# Minibinder design against a Nocardia WXG100 protein

The target was a WXG100 family type VII secretion target from Nocardia.

Target sequence: MGQRFTVDVDQLEQVATLLSAFAGFIEANLDEFDTRMSAVLGASWEGIAARAFDDAQRQWGATARTFVADIRSAGDTVQQARDRYVRAAELNRQMS

Starting binder: AAREGAIRIIEELPERFREEARKYIGRLSLVADDAEDVDDPYDGHGDPPPKLIARAIELIETFADVFFRQLERLARILREEEE

Folding the sequences together gives this model.
């Protein structure tokens, strides 16, 4: 059997909650940014430079939302680790 | 006029984000410090909780860096078009 350490499962739950909250904060700000930029830029700005900016803004948004998903995935990983430690402790008690 | 409004929106966002990101990173770092006091030498099994927390902090820090660089690029495109 490998080595063991003391795990605070409440702290792991706190970490998962913090990561989920931060991902939500990022996503809300991305949505607000998209809405405000659309309202400001409108159809009055056209041409090659406007197209280049629109392409760059779309890529920025897609990249940012990929990071939101990554942060949420990290939170899910922490939650799963917490669940595994709880299950292992229960199994050890039952096997005694 | 429209481009100046867009630049203002881009320039407002970093301060709001930076302050909130600092709060979350700070709280995660406190939890990670507590987990590092645990006596748990590695033996080849999966990642222990302190390593998982450190990776989460790295993701947030990497995101903040990329996020601000790309906003600067957007602002630069708008300023170059005005010339």
């Amino acid at each position: 059997m490998g080595q063991r350490f003391t795990v605070d499962v409440d702290q792991l739950e706190q970490v998962a909650t913090l990561l989920s909250a931060f991902a939500g904060f990022i996503e809300a700000n991305l949505d607000e940014f998209d809405t405000r930029m659309s309202a400001v830029l409108g159809a009055s700005w056209e041409g090659i430079a406007a197209r280049a900016f629109d392409d760059a803004q779309r890529q920025w948004g897609a990249t940012a939302r990929t990071f939101v998903a990554d942060i949420r995935s990290a939170g899910d990983t922490v939650q799963q680790a917490r669940d595994r430690y709880v299950r292992a402790a229960e199994l050890n008690r039952q096997m005694s | 006029a429209a481009r100046e409004g867009a630049i203002r929106i881009i320039e407002e966002l970093p301060e709001r984000f930076r302050e909130e990101a600092r709060k979350y990173i700070g709280r995660l770092s406190l939890v990670a410090d507590d987990a590092e006091d645990v006596d748990d030498p590695y033996d080849g099994h999966g990642d222990p909780p302190p390593k998982l927390i450190a990776r989460a902090i790295e993701l947030i820090e990497t995101f903040a860096d990329v996020f601000f660089r790309q906003l600067e690029r957007l602002a630069r495109i708008l300023r170059e078009e005005e010339e």

All structures and binding outcomes described here were computed predictions, and none was measured.

## The binder's helices and connecting loop

In round 1, the predicted effect of changing binder Ile53 to Lys and Gln70 to Leu was detrimental. These replacements in helix 2 put a charge at a hydrophobic position and made a polar one hydrophobic. Neither the starting design nor the variant could be placed reliably on the target, so no contacts explained the loss. The starting design remained the incumbent.

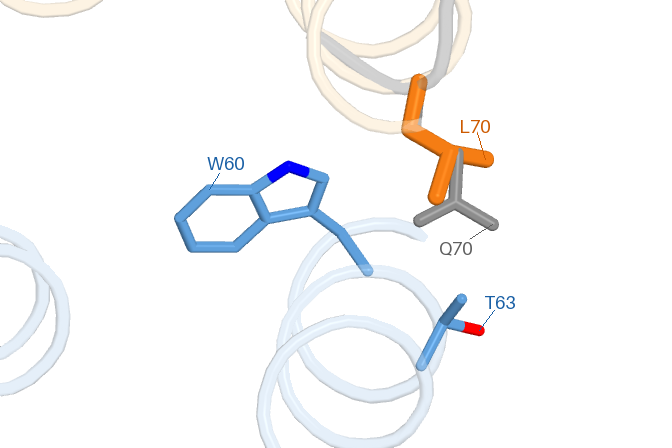
Binder Gln70 to Leu near target Trp60 and Thr63, with the old side chain in gray, the new one in orange and target residues in blue. In every panel, a dashed line is a polar contact in that particular model; only those that persist from model to model count as bonds in the text.

When binder Asp43 to Asn and Leu74 to Lys were introduced in round 2, modelled binding weakened. The first removed a charge from the loop and the second added one to helix 2. Lysine is costly to bury where a leucine would fit, but with the binding position still uncertain, neither replacement could be blamed. Both were dropped.

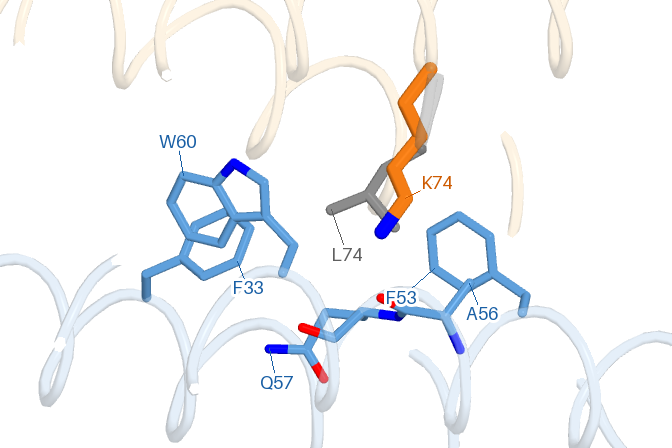
Binder Leu74 to Lys, with target Phe33, Phe53, Ala56, Gln57 and Trp60.

Following binder Ala6 to Trp and Leu13 to Asn in round 3, predicted binding was reduced. Helix 1 received a bulky ring at one position and traded a hydrophobic side chain for a polar one at the other. Again there was no dependable complex to interpret, and the pair was discarded.

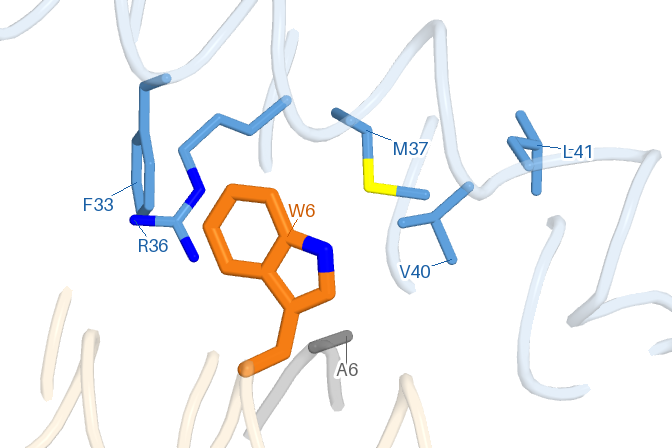
Binder Ala6 to Trp, with target Phe33, Arg36, Met37, Val40 and Leu41.

Judged against the incumbent, round 4's binder Glu20 to Met and Tyr42 to Thr conferred essentially no change in computed binding. Removing an acid from helix 1 and an aromatic ring from the loop left the binder's placement unresolved, and the starting design stayed.

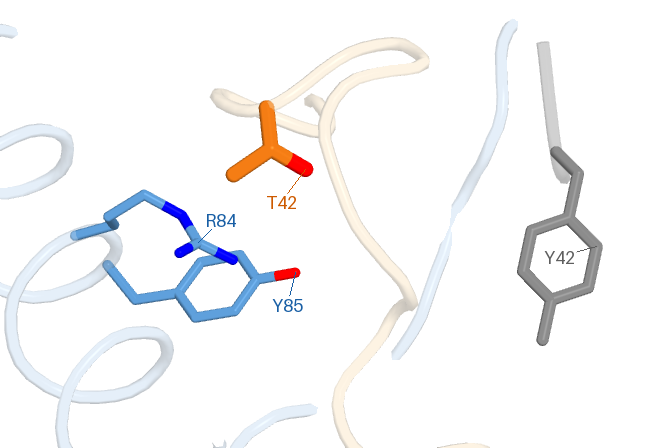
Binder Tyr42 to Thr near target Arg84 and Tyr85, with the old binder superimposed on the new pose.

## Around target Phe25 and Val15

Round 5 brought binder Ala2 to Lys and Arg16 to Lys, which tended to improve predicted binding. A definite arrangement on the target now emerged. In helix 1, binder Lys16 lay against target Phe25 and hydrogen-bonded to Asn29, while binder Lys2 only grazed target Val40, Leu41 and Ser44. Lysine suits a site where its hydrocarbon stem can cover a ring and its amine can reach a polar partner. The two replacements were not separated, however, so the credit was shared. This design became the incumbent.

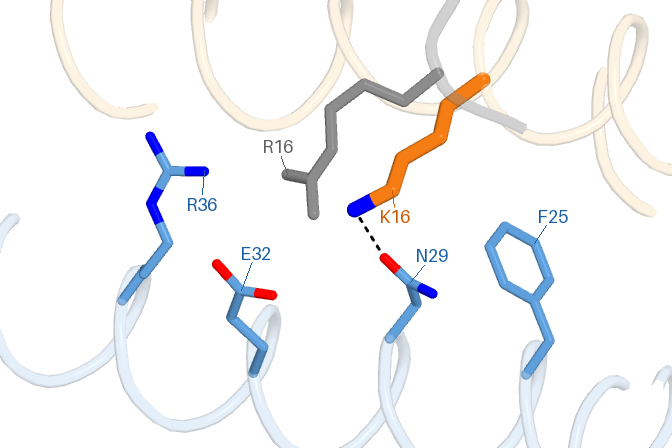
Binder Arg16 to Lys, with target Phe25, Asn29, Glu32 and Arg36.

After binder Phe17 to Thr and Ile53 to Met in round 6, the design showed a loss in predicted affinity. Binder Phe17 had rested on target Phe25, Ile26 and Asn29, and binder Ile53, in helix 2, on target Val15. The variant no longer had a reliable placement. Losing the ring, exchanging a branched side chain for a flexible one, or both may have loosened the fit. Neither was kept.

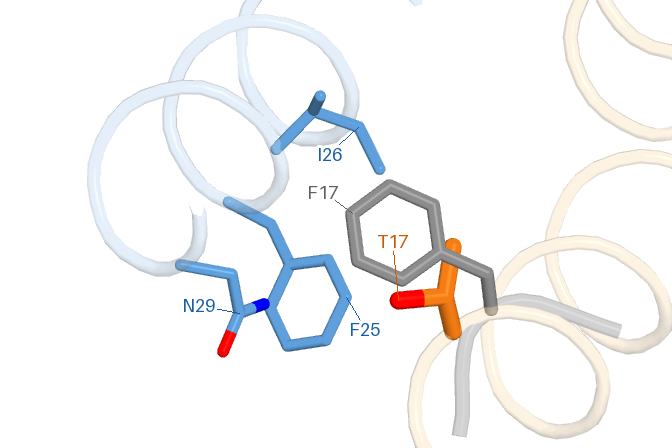
Binder Phe17 to Thr, with target Phe25, Ile26 and Asn29.

In round 7, the effect of binder Val31 to Leu and Pro49 to Ile on modelled binding was favorable. Late in helix 1, Val31 had touched target Val15, and the longer leucine also reached Gln14. Early in helix 2, the isoleucine kept the proline's contacts with target Leu12 and Tyr85 but not Val7. Binder Leu28 also met target Leu18, and binder Gln70 hydrogen-bonded to target Thr63, while binder Val38 and Leu52 left target Phe5 and Thr77, respectively. The larger aliphatic side chains plausibly fitted this mostly hydrophobic patch better, although their separate contributions were unknown. Both entered the incumbent.

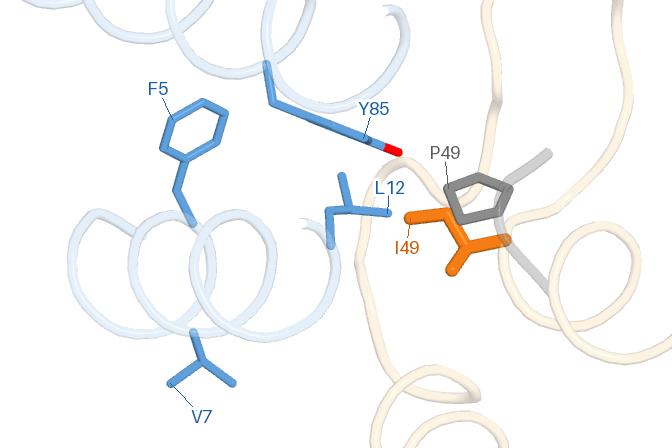
Binder Pro49 to Ile, with target Phe5, Val7, Leu12 and Tyr85.

When binder Phe17 to Leu was introduced alone in round 8, predicted binding weakened. Leucine still reached target Phe25 and Asn29 but lost Ile26. Binder Phe67 gained a contact with target Leu30, and the hydrogen bond from binder Gln70 disappeared. Together with round 6, this suggested that position 17 needed the reach and flat face of a ring, beyond hydrophobicity alone. Phe17 was retained.

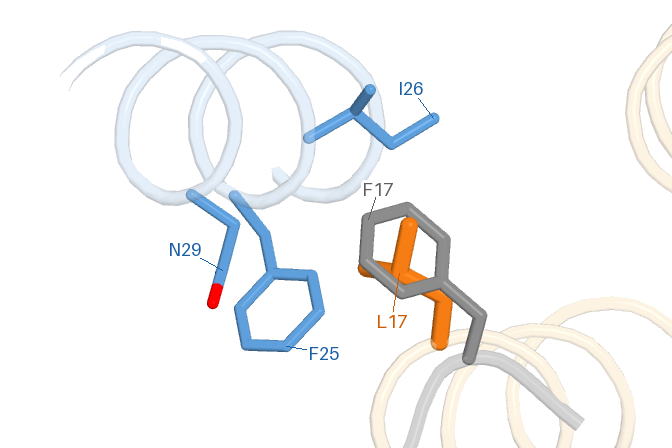
Binder Phe17 to Leu, with target Phe25, Ile26 and Asn29.

## The Trp60 patch and the loop near target Arg84

Following binder Arg27 to Lys and Leu71 to Phe in round 9, computed binding was practically unaltered. Either basic side chain at position 27 lay against target Leu18, and either hydrophobic one at position 71 met target Phe33 and Trp60. Binder Leu52 picked up target Val78, but binder Leu13 lost target Trp60 and binder Gln70 lost target Thr63. The added ring found no new partner, and the incumbent stood.

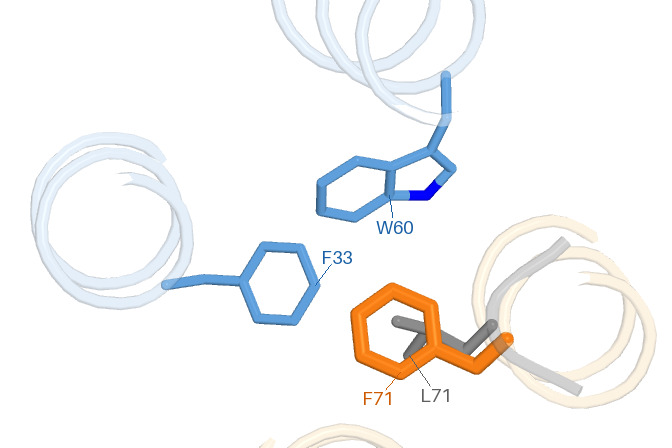
Binder Leu71 to Phe, with target Phe33 and Trp60.

Judged against the incumbent, binder His45 to Arg in round 10 conferred no appreciable change in predicted binding. Neither side chain at this loop position made a lasting contact with the target, so the added charge apparently had nothing to engage. It was not carried forward.

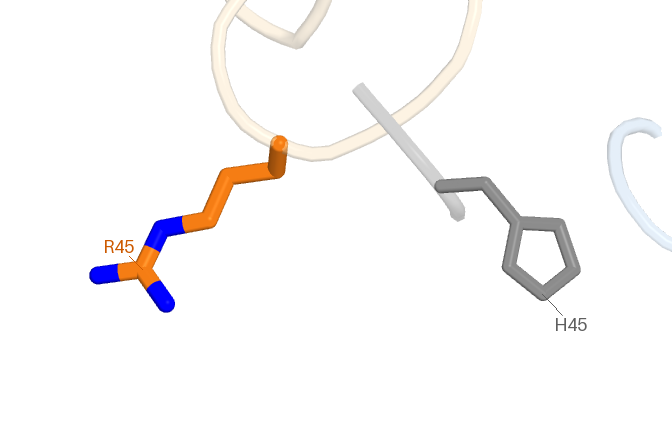
Binder His45 to Arg, with the old binder superimposed on the new pose and no target residue near enough to draw.

Round 11 tested binder Tyr42 to Asp, which tended to leave modelled binding alone. The loop tyrosine had only brushed target Arg84, whereas the aspartate formed a salt bridge with it. The hydrogen bond between binder Gln70 and target Thr63 was lost. That loss may have offset the gain, or the ion pair may have been worth little in competition with water. Tyr42 stayed.

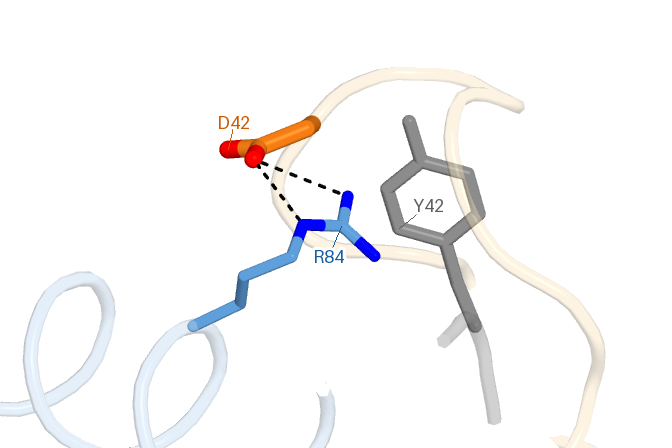
Binder Tyr42 to Asp near target Arg84, with the old binder superimposed on the new pose.

## Around target Phe22 and Arg4

After binder Tyr24 to Thr in round 12, the design showed a large gain in predicted affinity. The helix 1 tyrosine had spread over target Leu18, Ala21 and Phe22, and threonine kept only Phe22. Meanwhile, binder Glu20 came against target Phe22 and binder Arg73 against target Ala56. A likely reading was that the bulky ring had held the helices apart, and that a compact side chain let the surrounding surfaces settle together. This variant became the incumbent.

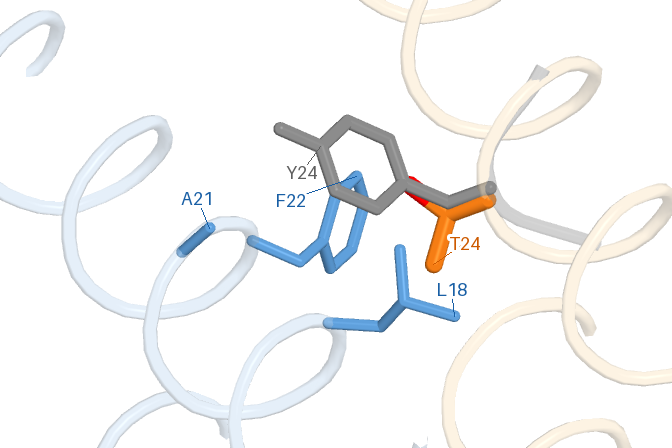
Binder Tyr24 to Thr, with target Leu18, Ala21 and Phe22.

In round 13, the predicted effect of binder Glu36 to Asn was neutral. The loop glutamate had no persistent partner, and the asparagine leaned on target Arg4, but binder Tyr42 lost touch with target Arg84. This looked like an exchange of peripheral contacts, and it was not adopted.

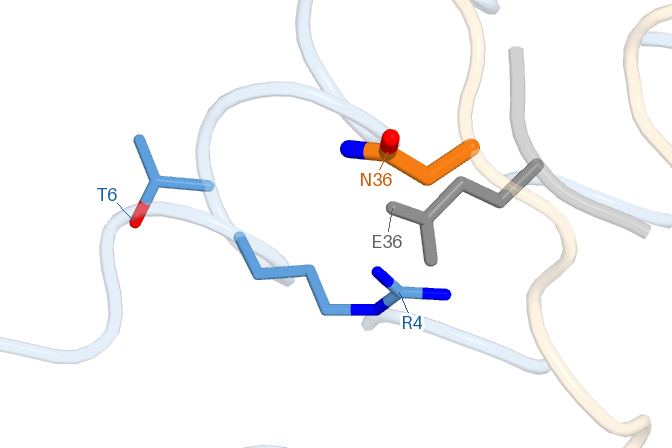
Binder Glu36 to Asn, with target Arg4 and Thr6.

When binder Thr24 to Ser was introduced in round 14, computed binding weakened. Threonine had sat firmly against target Phe22, while serine only skimmed Leu18 and Phe22. Binder Phe67 also lost target Ala64, and binder Gln70 its hydrogen bond to target Thr63. Serine lacks threonine's methyl group, so the site seemed to have a preferred size, with tyrosine too large and serine too small. Thr24 was kept.

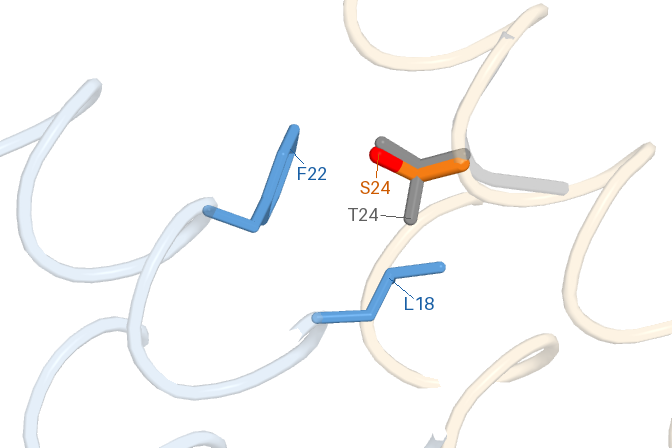
Binder Thr24 to Ser, with target Leu18 and Phe22.

Following binder Leu13 to Ser and Ile60 to Val in round 15, predicted binding was sharply reduced. In helix 1, Leu13 had contacted target Phe33 and Trp60, but serine scarcely reached Phe33. In helix 2, Ile60 had contacted target Phe22 and Phe67, and valine held only Phe22. Binder Phe63 gained target Phe22, and binder Asp40 lost a salt bridge to target Arg84. Both replacements withdrew hydrocarbon from the target's aromatic rings, probably leaving gaps, though their shares of the loss could not be separated. Both were rejected.

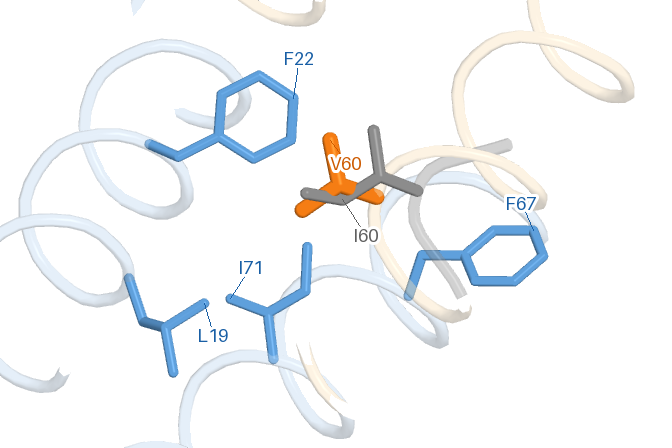
Binder Ile60 to Val, with target Leu19, Phe22, Phe67 and Ile71.

## The end of helix 1, the loop and helix 2

Judged against the incumbent, binder Asp34 to Phe in round 16 conferred no real change in modelled binding. At the end of helix 1, the ring made fuller contact with target Gln11 than the aspartate had. Covering this polar residue at the rim apparently offered little, and Asp34 remained.

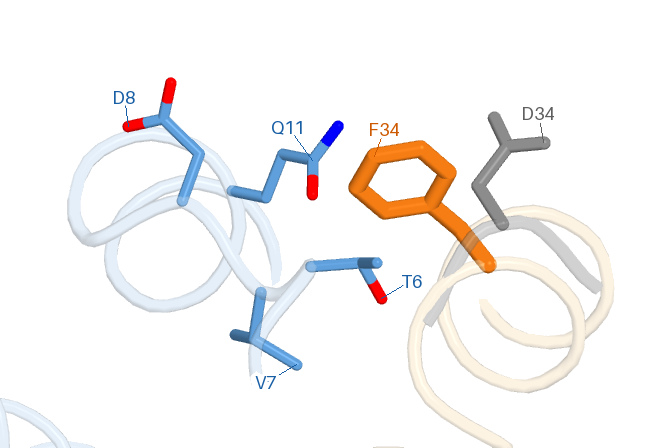
Binder Asp34 to Phe, with target Thr6, Val7, Asp8 and Gln11.

Round 17 paired binder Asp34 to Lys with Val38 to Ile, which tended to leave predicted binding where it was. Like the phenylalanine, lysine lay against target Gln11, suggesting that position 34 tolerated very different chemistry. In the loop, the isoleucine kept the valine's contact with target Tyr85 and added Val7, but the backbone hydrogen bond to Tyr85 was lost. The incumbent was unchanged.

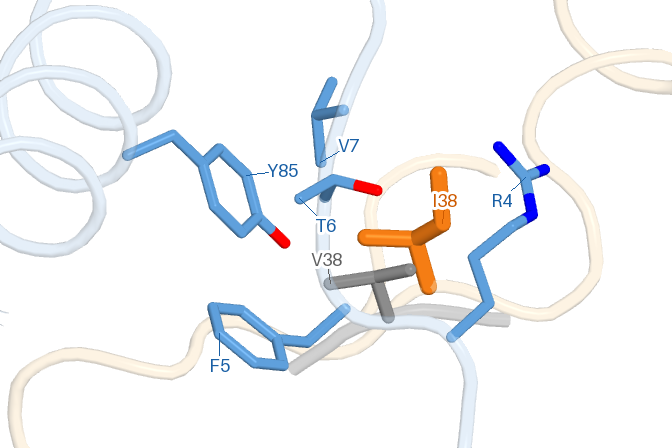
Binder Val38 to Ile, with target Arg4, Phe5, Thr6, Val7 and Tyr85.

After binder Pro48 to Glu and Phe67 to Ala in round 18, the design showed a gain in predicted affinity. At the start of helix 2, the proline had no stable partner, whereas the glutamate formed a salt bridge with target Arg84. Binder Asp40 lost its own bridge to that arginine, and binder Pro41 left target Tyr85. Further along the helix, the alanine kept the phenylalanine's contact with target Trp60 but gave up Ala64. Binder Phe17 now reached target Trp60, binder Phe63 met target Phe22, and binder Leu13 exchanged target Trp60 for Asn29. Removing the ring may have made room for its neighbors, and the new ion pair may have helped, but neither replacement was tested alone. Both were kept.

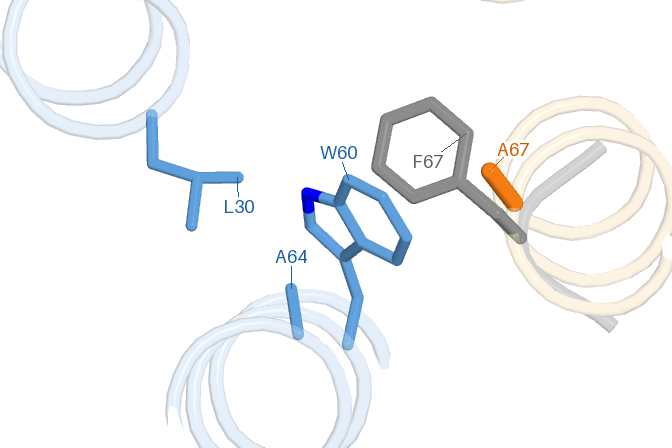
Binder Phe67 to Ala, with target Leu30, Trp60 and Ala64.

## The whole interface

The round 18 design was the best overall, with a confidently modelled interface and far better predicted binding than the start. It carried binder Ala2 to Lys, Arg16 to Lys, Tyr24 to Thr, Val31 to Leu, Pro48 to Glu, Pro49 to Ile and Phe67 to Ala.

Final binder: AKREGAIRIIEELPEKFREEARKTIGRLSLLADDAEDVDDPYDGHGDEIPKLIARAIELIETFADVAFRQLERLARILREEEE

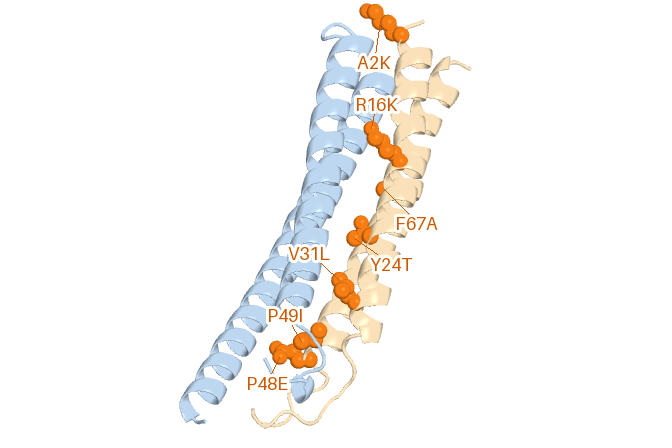
The final complex, with the target in pale blue, the binder in pale orange and the side chains that differ from the start as orange spheres.

The predictions favored two helices laid along the target's hydrophobic face, covering its Phe22, Phe25, Phe33, Phe53 and Trp60. On the binder, the clearest preferences were an aromatic ring at position 17 and a compact, methyl-bearing threonine at 24. Full-sized aliphatic side chains at 13 and 60 were supported as a pair, as were those at 31 and 49, facing target Val15 and Leu12. Binder Ile9, Ile10, Phe63, Leu74 and Leu78 added to the hydrophobic surface, though none was tested individually.

The best model also had a small residue at binder position 67, a lysine at 16 bridging target Phe25 and Asn29, and acids at 12 and 48 opposite target Arg36 and Arg84, respectively. Replacements at binder positions 34, 36, 38, 42 and 45 brought no predicted benefit, even when they added a contact. The predictions argued against shrinking Phe17, trimming Leu13 and Ile60 together, and either overfilling or underfilling the space beside target Phe22.